Fitting a minibinder to a strand edge and its flanks

How can a small protein satisfy exposed backbone, aromatic rings and charged side chains all at once? That is the problem posed by this site on a carbohydrate binding domain-containing protein from Hymenobacter. Structures and outcomes here are computed, so every verdict on binding is a prediction from a modelled interface.

The target: MRKYLLLLLLPLIAACSGSDNQDDKNANYIMTNDFEAFDGWIPANGSLNAEQAHSGKYSIKVDKAQEYSMGFRNFLGKVSARKPYKVKLSCWAYLPSNKATAHYQLQILDPVTGEKIFEDGIVLTNMINDYRTWVKAEKTIKLPENIAYSHEIRVFLWRATAEVPVYIDDVSLILLE

The starting binder, 63 residues long: VKNIYIFETFKLGDDDYVAVYVYDDDDDDAPFGSDDDDDNKPYRVYFFKKDKNNKLRLFKVVS

Backbone model:
């Protein structure tokens, strides 16, 4: 009879473990990536790495050798049928110390002229003060009116002034409106 | 001498895809290298498709 009590505890453990991984599954994702599909295809010897991971085996990083992470790009006309107005930029970040002063950036630019139309992002150490653990960082960003579907949207991690390696994982960009 | 890796996400019908573009190292100050060079083509593209279990699977490589 006491054996059946242990079975009742298993569902509770599973329910607790699921809550931290719940992103909005109904969200309109412009981009999401956990980097796990790249295993065996993309070398994990640069920005892609197996040194730290929030989910699975891989994350992307910046360090002394890697000023910019592997990045996302696309034309605005390919990511949305209508002009986007508001997005949510998200990642999980692992900061070794308060010297992890990297920037998680969103840019919109004219790829023909190289003109930077818009730039925003997250200075990770301004939002995160827990180190050597994974912390979610996210920001709602209002896009300017002067964007066009021929402009390119980019998302990447920039080393900036960071003096230690900085890792991000489970990255996303959600179209809000 | 590191390659530059850039990914795009896209939808075709109800299916979700990721493309990974691989370029030769472009020692440029820009985060994505130079986009104004018509000769700057990726030497490899990996295409992944999301399966019914929400996992990305490689289905095509173009060199």
């Amino acid at each position: 009879m006491r054996k059946y009590l242990l079975l009742l505890l298993l569902p509770l453990i599973a329910a607790c473990s699921g809550s931290d991984n719940q992103d909005d599954k109904n969200a309109n994702y412009i981009m999401t990536n956990d980097f796990e599909a790249f295993d065996g295809w993309i070398p994990a010897n640069g920005s892609l790495n197996a040194e730290q991971a929030h989910s699975g085996k891989y994350s992307i990083k910046v360090d002394k050798a890697q000023e910019y992470s592997m990045g996302f790009r696309n034309f605005l006309g390919k990511v949305s049928a209508r002009k986007p107005y508001k997005v949510k930029l998200s990642c999980w970040a692992y900061l070794p110390s308060n010297k992890a002063t990297a920037h998680y950036q969103l840019q919109i630019l004219d790829p023909v002229t190289g003109e930077k139309i818009f730039e925003d992002g997250i200075v990770l150490t301004n939002m995160i003060n827990d180190y050597r653990t994974w912390v979610k960082a996210e920001k709602t960003i209002k896009l300017p009116e002067n964007i066009a579907y021929s402009h390119e949207i980019r998302v990447f991690l920039w080393r900036a002034t960071a003096e230690v390696p900085v890792y991000i994982d489970d990255v996303s960009l959600i179209l809000l409106e | 001498v590191k390659n530059i890796y850039i990914f795009e996400t896209f939808k075709l019908g109800d299916d979700d895809y990721v493309a990974v573009y691989v370029y030769d190292d472009d020692d440029d100050d820009a985060p994505f290298g130079s986009d104004d060079d018509d000769d700057n083509k990726p030497y490899r593209v990996y295409f992944f498709k999301k399966d019914k279990n929400n996992k990305l699977r490689l289905f095509k490589v173009v060199s």

The binder's first strand pairs with the target's backbone at Gly71 and Arg73. Its sheet covers target Phe38, Trp41 and Ile42, while a loop reaches target Tyr68, Arg154 and Phe156. Each step alters the best design so far, called the parent.

1. Would changing asparagine 3 to lysine let the binder outcompete its parent? Plausibly yes, by prediction. Neither side chain at this first-strand position touches the target steadily, so contacts do not explain the gain. The lysine is carried forward.

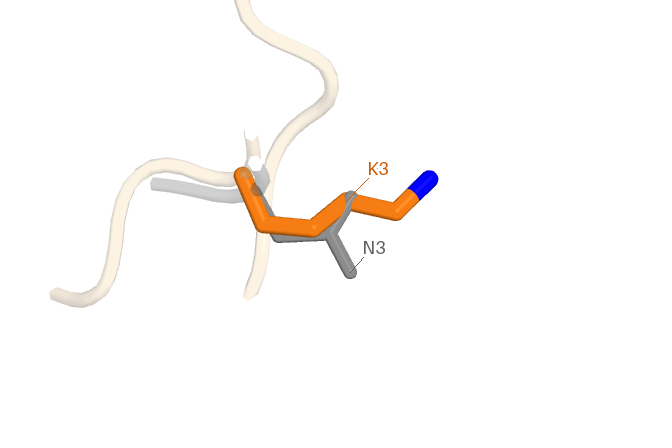
Asparagine 3 to lysine, old side chain gray and new orange, with no target residue (blue in other close-ups) near enough to draw. Only one of the repeated predictions is pictured each time, with dashes for its possible hydrogen bonds; the description keeps to bonds found in a majority of the models.

2. Is binding gained or reduced with threonine 9 to proline and glycine 33 to proline? Gained, in the model. Binder Pro9 gives up a hydrogen bond to the target's Ile30 backbone but keeps its contacts with target Met31, Phe72 and Asn74. In the loop, Pro33 grazes target Arg73. Proline restricts the backbone, so stiffening may help, though neither substitution is isolated. Both are kept.

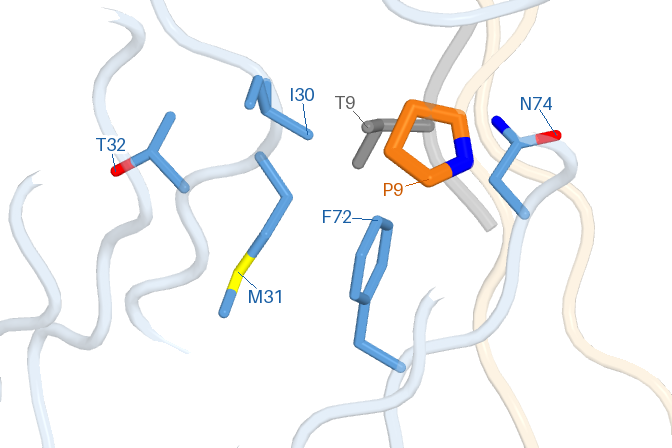
Threonine 9 to proline, beside target Ile30, Met31, Phe72 and Asn74.

3. Is a variant with tyrosine 5 to valine, phenylalanine 7 to methionine and phenylalanine 32 to tyrosine worth synthesizing for tighter binding? No, it is predicted to bind worse. On the first strand, Val5 loses target Ile42, and Met7 trades target Met31 and Asn33 for Phe35 and Phe38. In the loop, Tyr32 gains backbone hydrogen bonds but leaves target Gly71 and Arg73. Any of these could be responsible.

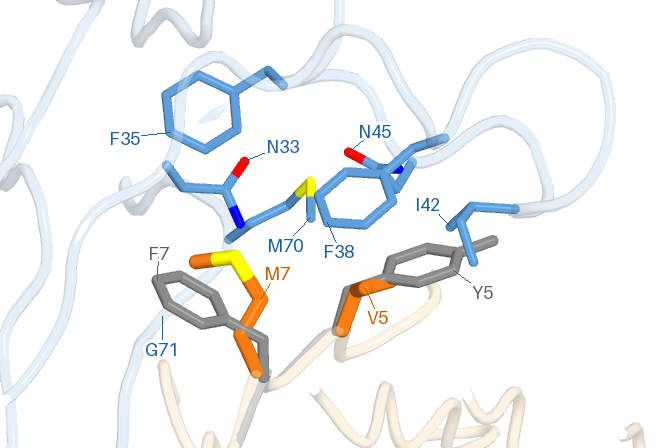
Phenylalanine 7 to methionine and tyrosine 5 to valine, near target Phe35, Phe38, Ile42 and Met70.

4. What consequence follows from phenylalanine 32 to methionine, tyrosine 46 to phenylalanine and leucine 58 to tyrosine? Essentially none for predicted binding, so the parent stays. Binder Met32 holds target Gly71, Arg73 and Arg154 but loses Phe72 and Phe156. On the third and fourth strands, Phe46 and Tyr58 both lie against target Trp41. Methionine may be an adequate nonpolar substitute, or the other changes may compensate.

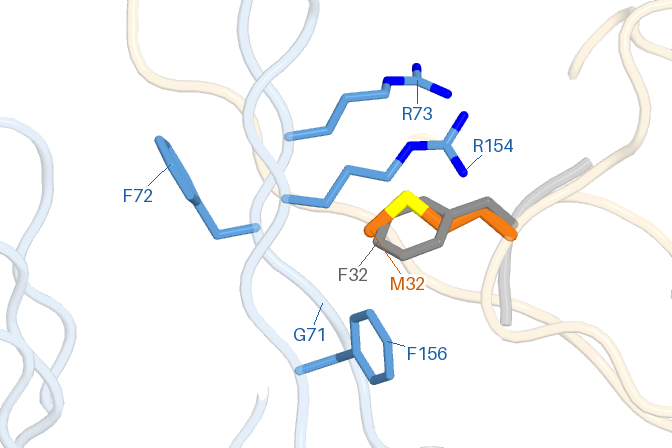
Phenylalanine 32 to methionine, among target Gly71, Phe72, Arg73, Arg154 and Phe156.

5. What happens when the binder carries phenylalanine 32 to glutamine? Predicted binding deteriorates. The ring touches target Gly71, Phe72, Arg73, Arg154 and Phe156, whereas glutamine retains only Arg154, adding a hydrogen bond through its own backbone. This lone substitution suggests that a polar amide poorly replaces a nonpolar group among these rings and arginines.

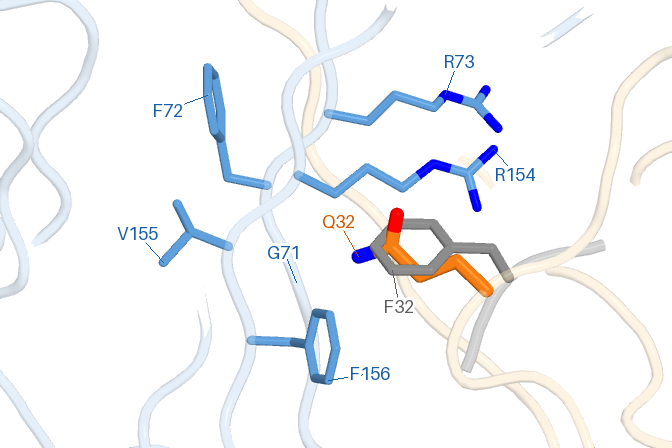
Phenylalanine 32 to glutamine, near target Phe72, Arg73, Arg154 and Phe156.

6. Would phenylalanine 7 to serine, tyrosine 23 to aspartate and phenylalanine 32 to leucine beat the parent? No, the variant is expected to lose by a wide margin. The model cannot place it reliably, so its contacts are unknown. In the parent, Phe7 and Phe32 pack broadly, and second-strand Tyr23 hydrogen-bonds to target Arg73. Removing these rings together plausibly strips away too much surface.

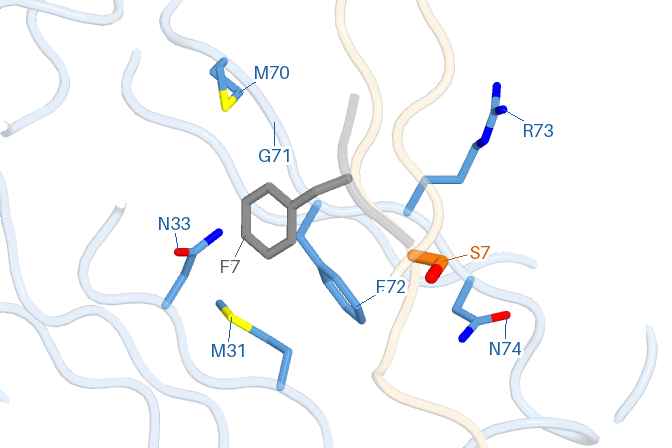
Phenylalanine 7 to serine, with the variant laid onto the parent's pose by target Met31, Met70 and Phe72.

7. Do tyrosine 23 to phenylalanine and phenylalanine 32 to leucine raise or lower binding? They lower it, as modelled. Without a hydroxyl, binder Phe23 loses the hydrogen bond to target Arg73. Leu32 still meets target Arg154 and Phe156 but leaves Gly71, Phe72 and Arg73. The milder loss suggests that leucine alone does not account for step 6.

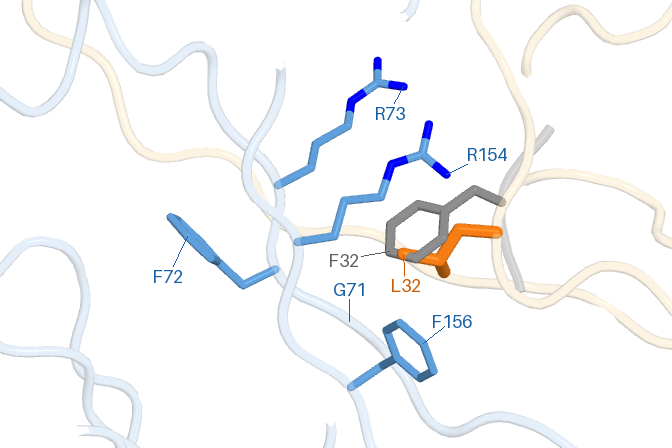
Phenylalanine 32 to leucine, near target Gly71, Phe72, Arg73, Arg154 and Phe156.

8. Is it worth making tyrosine 5 to arginine with proline 33 to glutamate? No, predicted binding is far worse. Binder Arg5 keeps target Ile42 and Met70 and adds hydrogen bonds to Asn45 and the Pro43 backbone, while Glu33 only brushes target Arg154. The pose shifts, and binder Glu8 loses its salt bridge to target Arg73. New hydrogen bonds apparently cannot offset the disturbance.

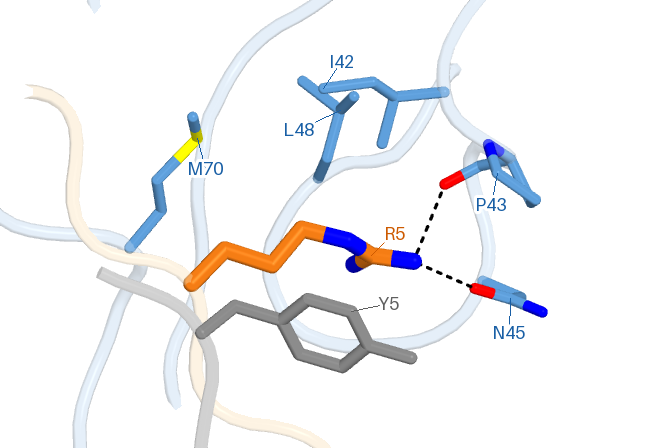
Tyrosine 5 to arginine, beside target Ile42, Pro43, Asn45 and Met70.

9. What effect do isoleucine 6 to glutamine and proline 9 to histidine have? Computed binding becomes much weaker. Binder Gln6 adds a hydrogen bond to target Arg73, and His9 trades target Phe72 for Thr32. Between them, binder Glu8 again loses its salt bridge. Glutamine may compete for the arginine, or the strand may miss proline's rigidity.

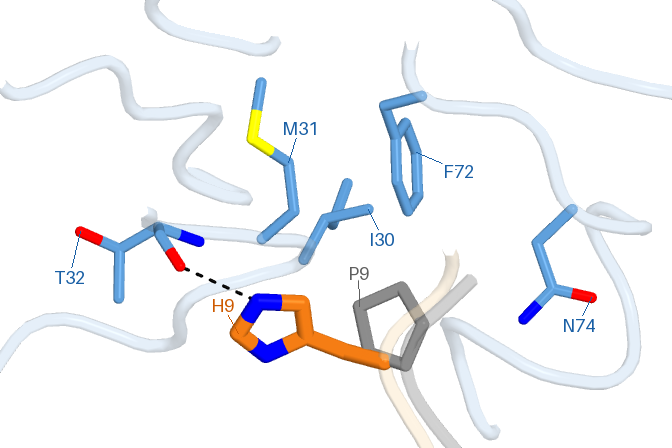
Proline 9 to histidine, near target Met31, Thr32, Phe72 and Asn74.

10. What happens to binding with phenylalanine 48 to leucine? It is predicted to deteriorate. The third-strand ring spans Ala37 and Phe38 on a target helix, but leucine reaches only Phe38. Since this substitution stands alone and leucine is also nonpolar, the ring's reach and flat shape probably matter.

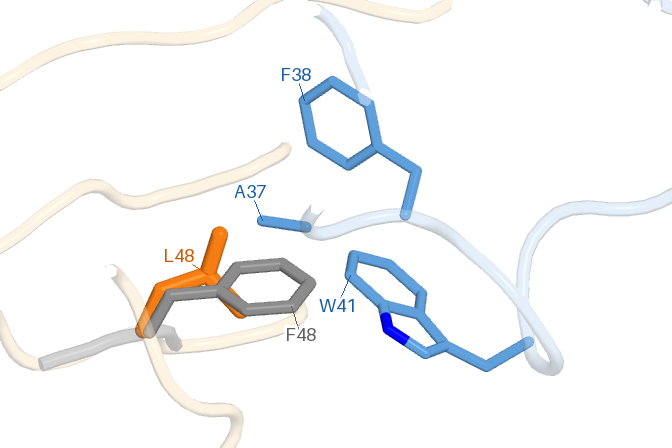
Phenylalanine 48 to leucine, facing target Ala37, Phe38 and Trp41.

11. Would tyrosine 21 to aspartate with proline 31 to valine outcompete the parent? No, it falls far behind in the prediction. On the second strand, Asp21 turns a glancing contact with target Arg73 into a salt bridge. However, the loop's Pro31 rests on target Tyr68 and Phe156, whereas valine only skims Tyr68, and the pose moves. Lost proline-aromatic packing is one plausible cause.

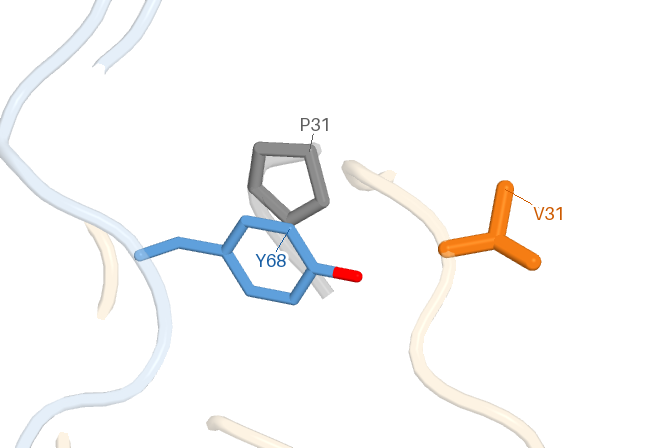
Proline 31 to valine beside target Tyr68, with the old binder laid onto the new pose.

12. Is binding gained or reduced with tyrosine 5 to phenylalanine and proline 33 to glycine? Reduced, according to the model. Binder Phe5 preserves packing with target Ile42 and Met70 and adds Asn45, while Gly33 has no steady contact. Binder Pro9 and Phe48 slip from target Met31 and Ala37, respectively. A looser loop would fit step 2, but the missing hydroxyl could also contribute.

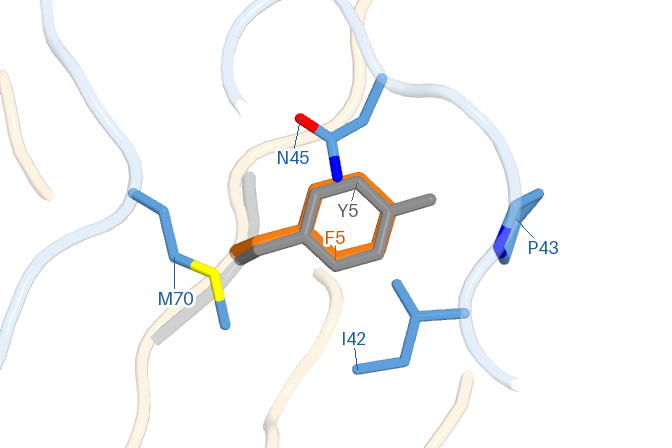
Tyrosine 5 to phenylalanine, beside target Ile42, Pro43, Asn45 and Met70.

13. Do isoleucine 6 to valine, alanine 30 to serine and leucine 58 to lysine merit synthesis? Likely yes, as predicted binding improves. Binder Val6 still touches target Arg73, and Ser30 still grazes target Tyr68. Lys58 keeps leucine's contact with target Trp41 and adds hydrogen bonds to the Ala37 and Asp39 backbone, while binder Val61 also reaches the tryptophan. Lysine's hydrocarbon stem and charged tip suit such a spot, though its contribution is not isolated. All three enter the parent.

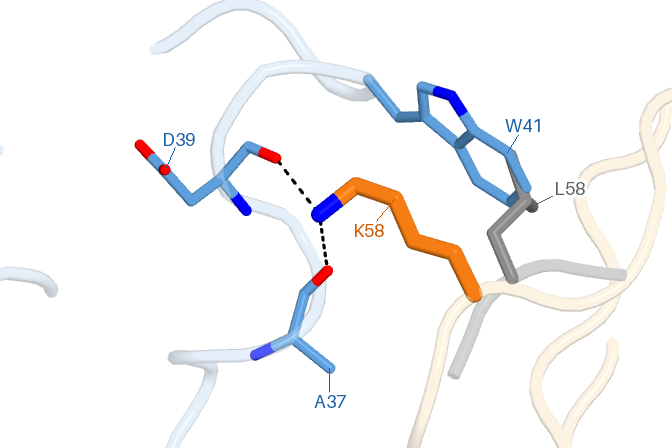
Leucine 58 to lysine, near target Ala37, Asp39 and Trp41.

14. What results from tyrosine 5 to isoleucine, tyrosine 21 to glutamate and valine 61 to isoleucine? Modelled binding weakens sharply. Binder Ile5 loses target Ile42 and Pro43, Ile61 hardly meets target Trp41, and Lys58 loses its hydrogen bonds. Glu21 forms a salt bridge with target Arg73, but as in step 11, an acid here accompanies a large loss.

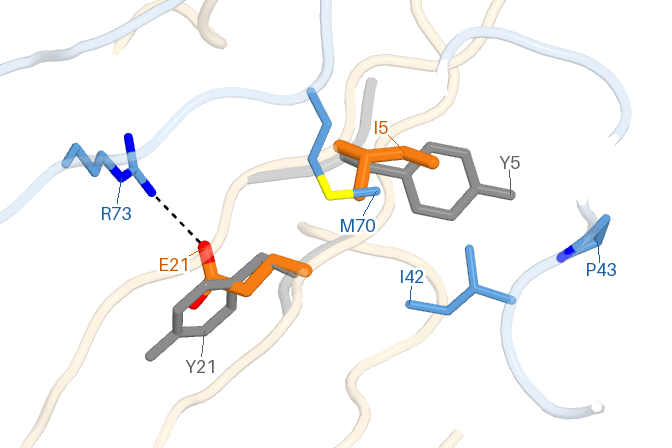
Tyrosine 5 to isoleucine and tyrosine 21 to glutamate, with target Ile42, Pro43, Met70 and Arg73.

15. How does binding respond to tyrosine 5 to isoleucine with valine 45 to isoleucine? The prediction is that it deteriorates. Binder Ile5 holds target Ile42 and Met70 but misses Pro43, and neither residue at third-strand position 45 makes steady contact. That points tentatively to position 5, although binder Lys2 and Lys58 also lose hydrogen bonds.

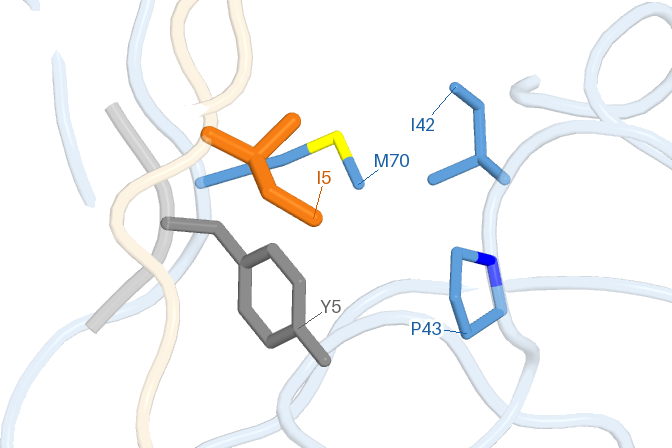
Tyrosine 5 to isoleucine, against target Ile42, Pro43 and Met70.

16. Would tyrosine 5 to isoleucine with lysine 58 to leucine beat the parent? No, it is expected to lose. Binder Ile5 trades target Pro43 for Asn45. Leu58 retains target Trp41, but its side chain cannot hydrogen-bond. Because step 15 also loses with Ile5, this says little about lysine's own value.

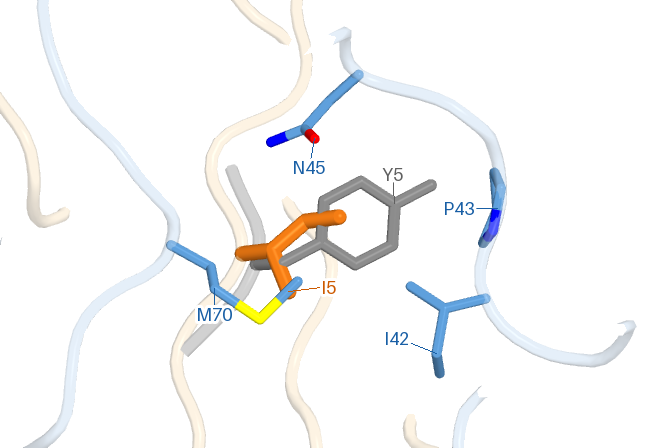
Tyrosine 5 to isoleucine, near target Ile42, Pro43, Asn45 and Met70.

17. Is binding gained or reduced with aspartate 29 to asparagine, phenylalanine 48 to tyrosine and leucine 56 to phenylalanine? Neither, since predicted binding is about level, and the parent stays. In the loop, Asn29 removes a like-charge encounter with target Glu67. Tyr48 keeps target Ala37, Phe38 and Trp41, consistent with a ring sufficing there. Fourth-strand Phe56, like leucine, only grazes Ala37.

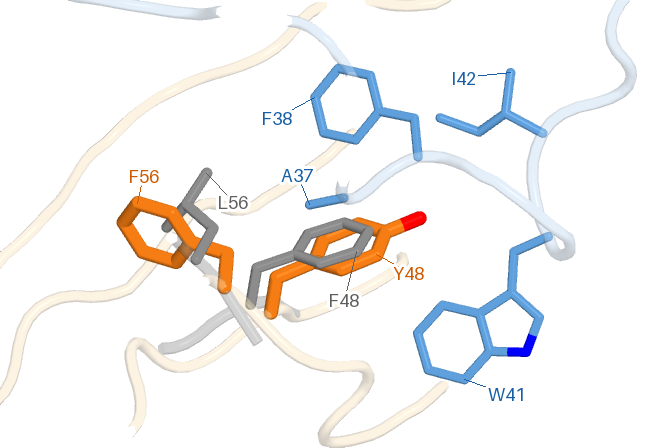
Phenylalanine 48 to tyrosine and leucine 56 to phenylalanine, by target Ala37, Phe38, Trp41 and Ile42.

18. Is phenylalanine 7 to valine with aspartate 29 to lysine worth synthesizing? Probably not, as computed binding looks unchanged. Binder Val7 touches fewer target residues but keeps Met70, Phe72 and the backbone pairing, and picks up Phe38. Lys29 removes the like charge near target Glu67 without forming a salt bridge. Either valine suffices or the two effects cancel, and neither substitution is kept.

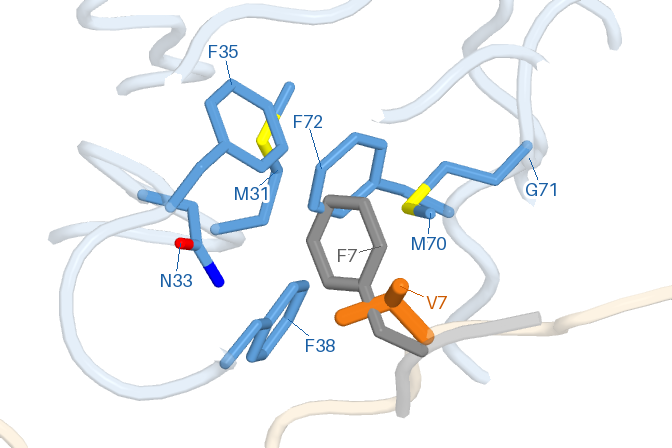
Phenylalanine 7 to valine, among target Met31, Phe35, Phe38, Met70 and Phe72.

The best design comes from step 13 and carries Lys3, Val6, Pro9, Ser30, Pro33 and Lys58. Its modelled interface is confident, and it is predicted to bind far better than the start.

Its sequence: VKKIYVFEPFKLGDDDYVAVYVYDDDDDDSPFPSDDDDDNKPYRVYFFKKDKNNKLRKFKVVS

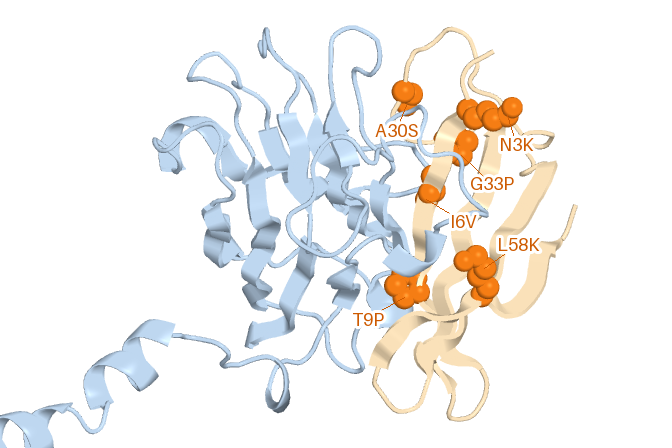
The final complex, target pale blue and binder pale orange, with side chains that differ from the start as orange spheres.

What does this target want? The predictions favor a strand paired with target Gly71 and Arg73, bearing tyrosine at binder position 5 and a nonpolar residue at 7. Every variant replacing Tyr5 fares worse, though none changes it alone. Target Arg73 is served by the binder's Glu8 salt bridge and Tyr23 hydrogen bond.

The clearest evidence supports phenylalanine at binder position 32, against target Phe72, Arg154 and Phe156, and an aromatic ring at 48, over target Ala37 and Phe38. Less directly, the predictions favor binder prolines at 9, 31 and 33, and Lys58 beside target Trp41. Binder Lys3 helps for reasons the contacts do not reveal.

They disfavor glutamine at binder position 32, leucine at 48, variants with an acid at 21, and removing several interface rings together. Here, a new hydrogen bond or salt bridge is no assurance of better predicted binding when existing contacts are lost with it.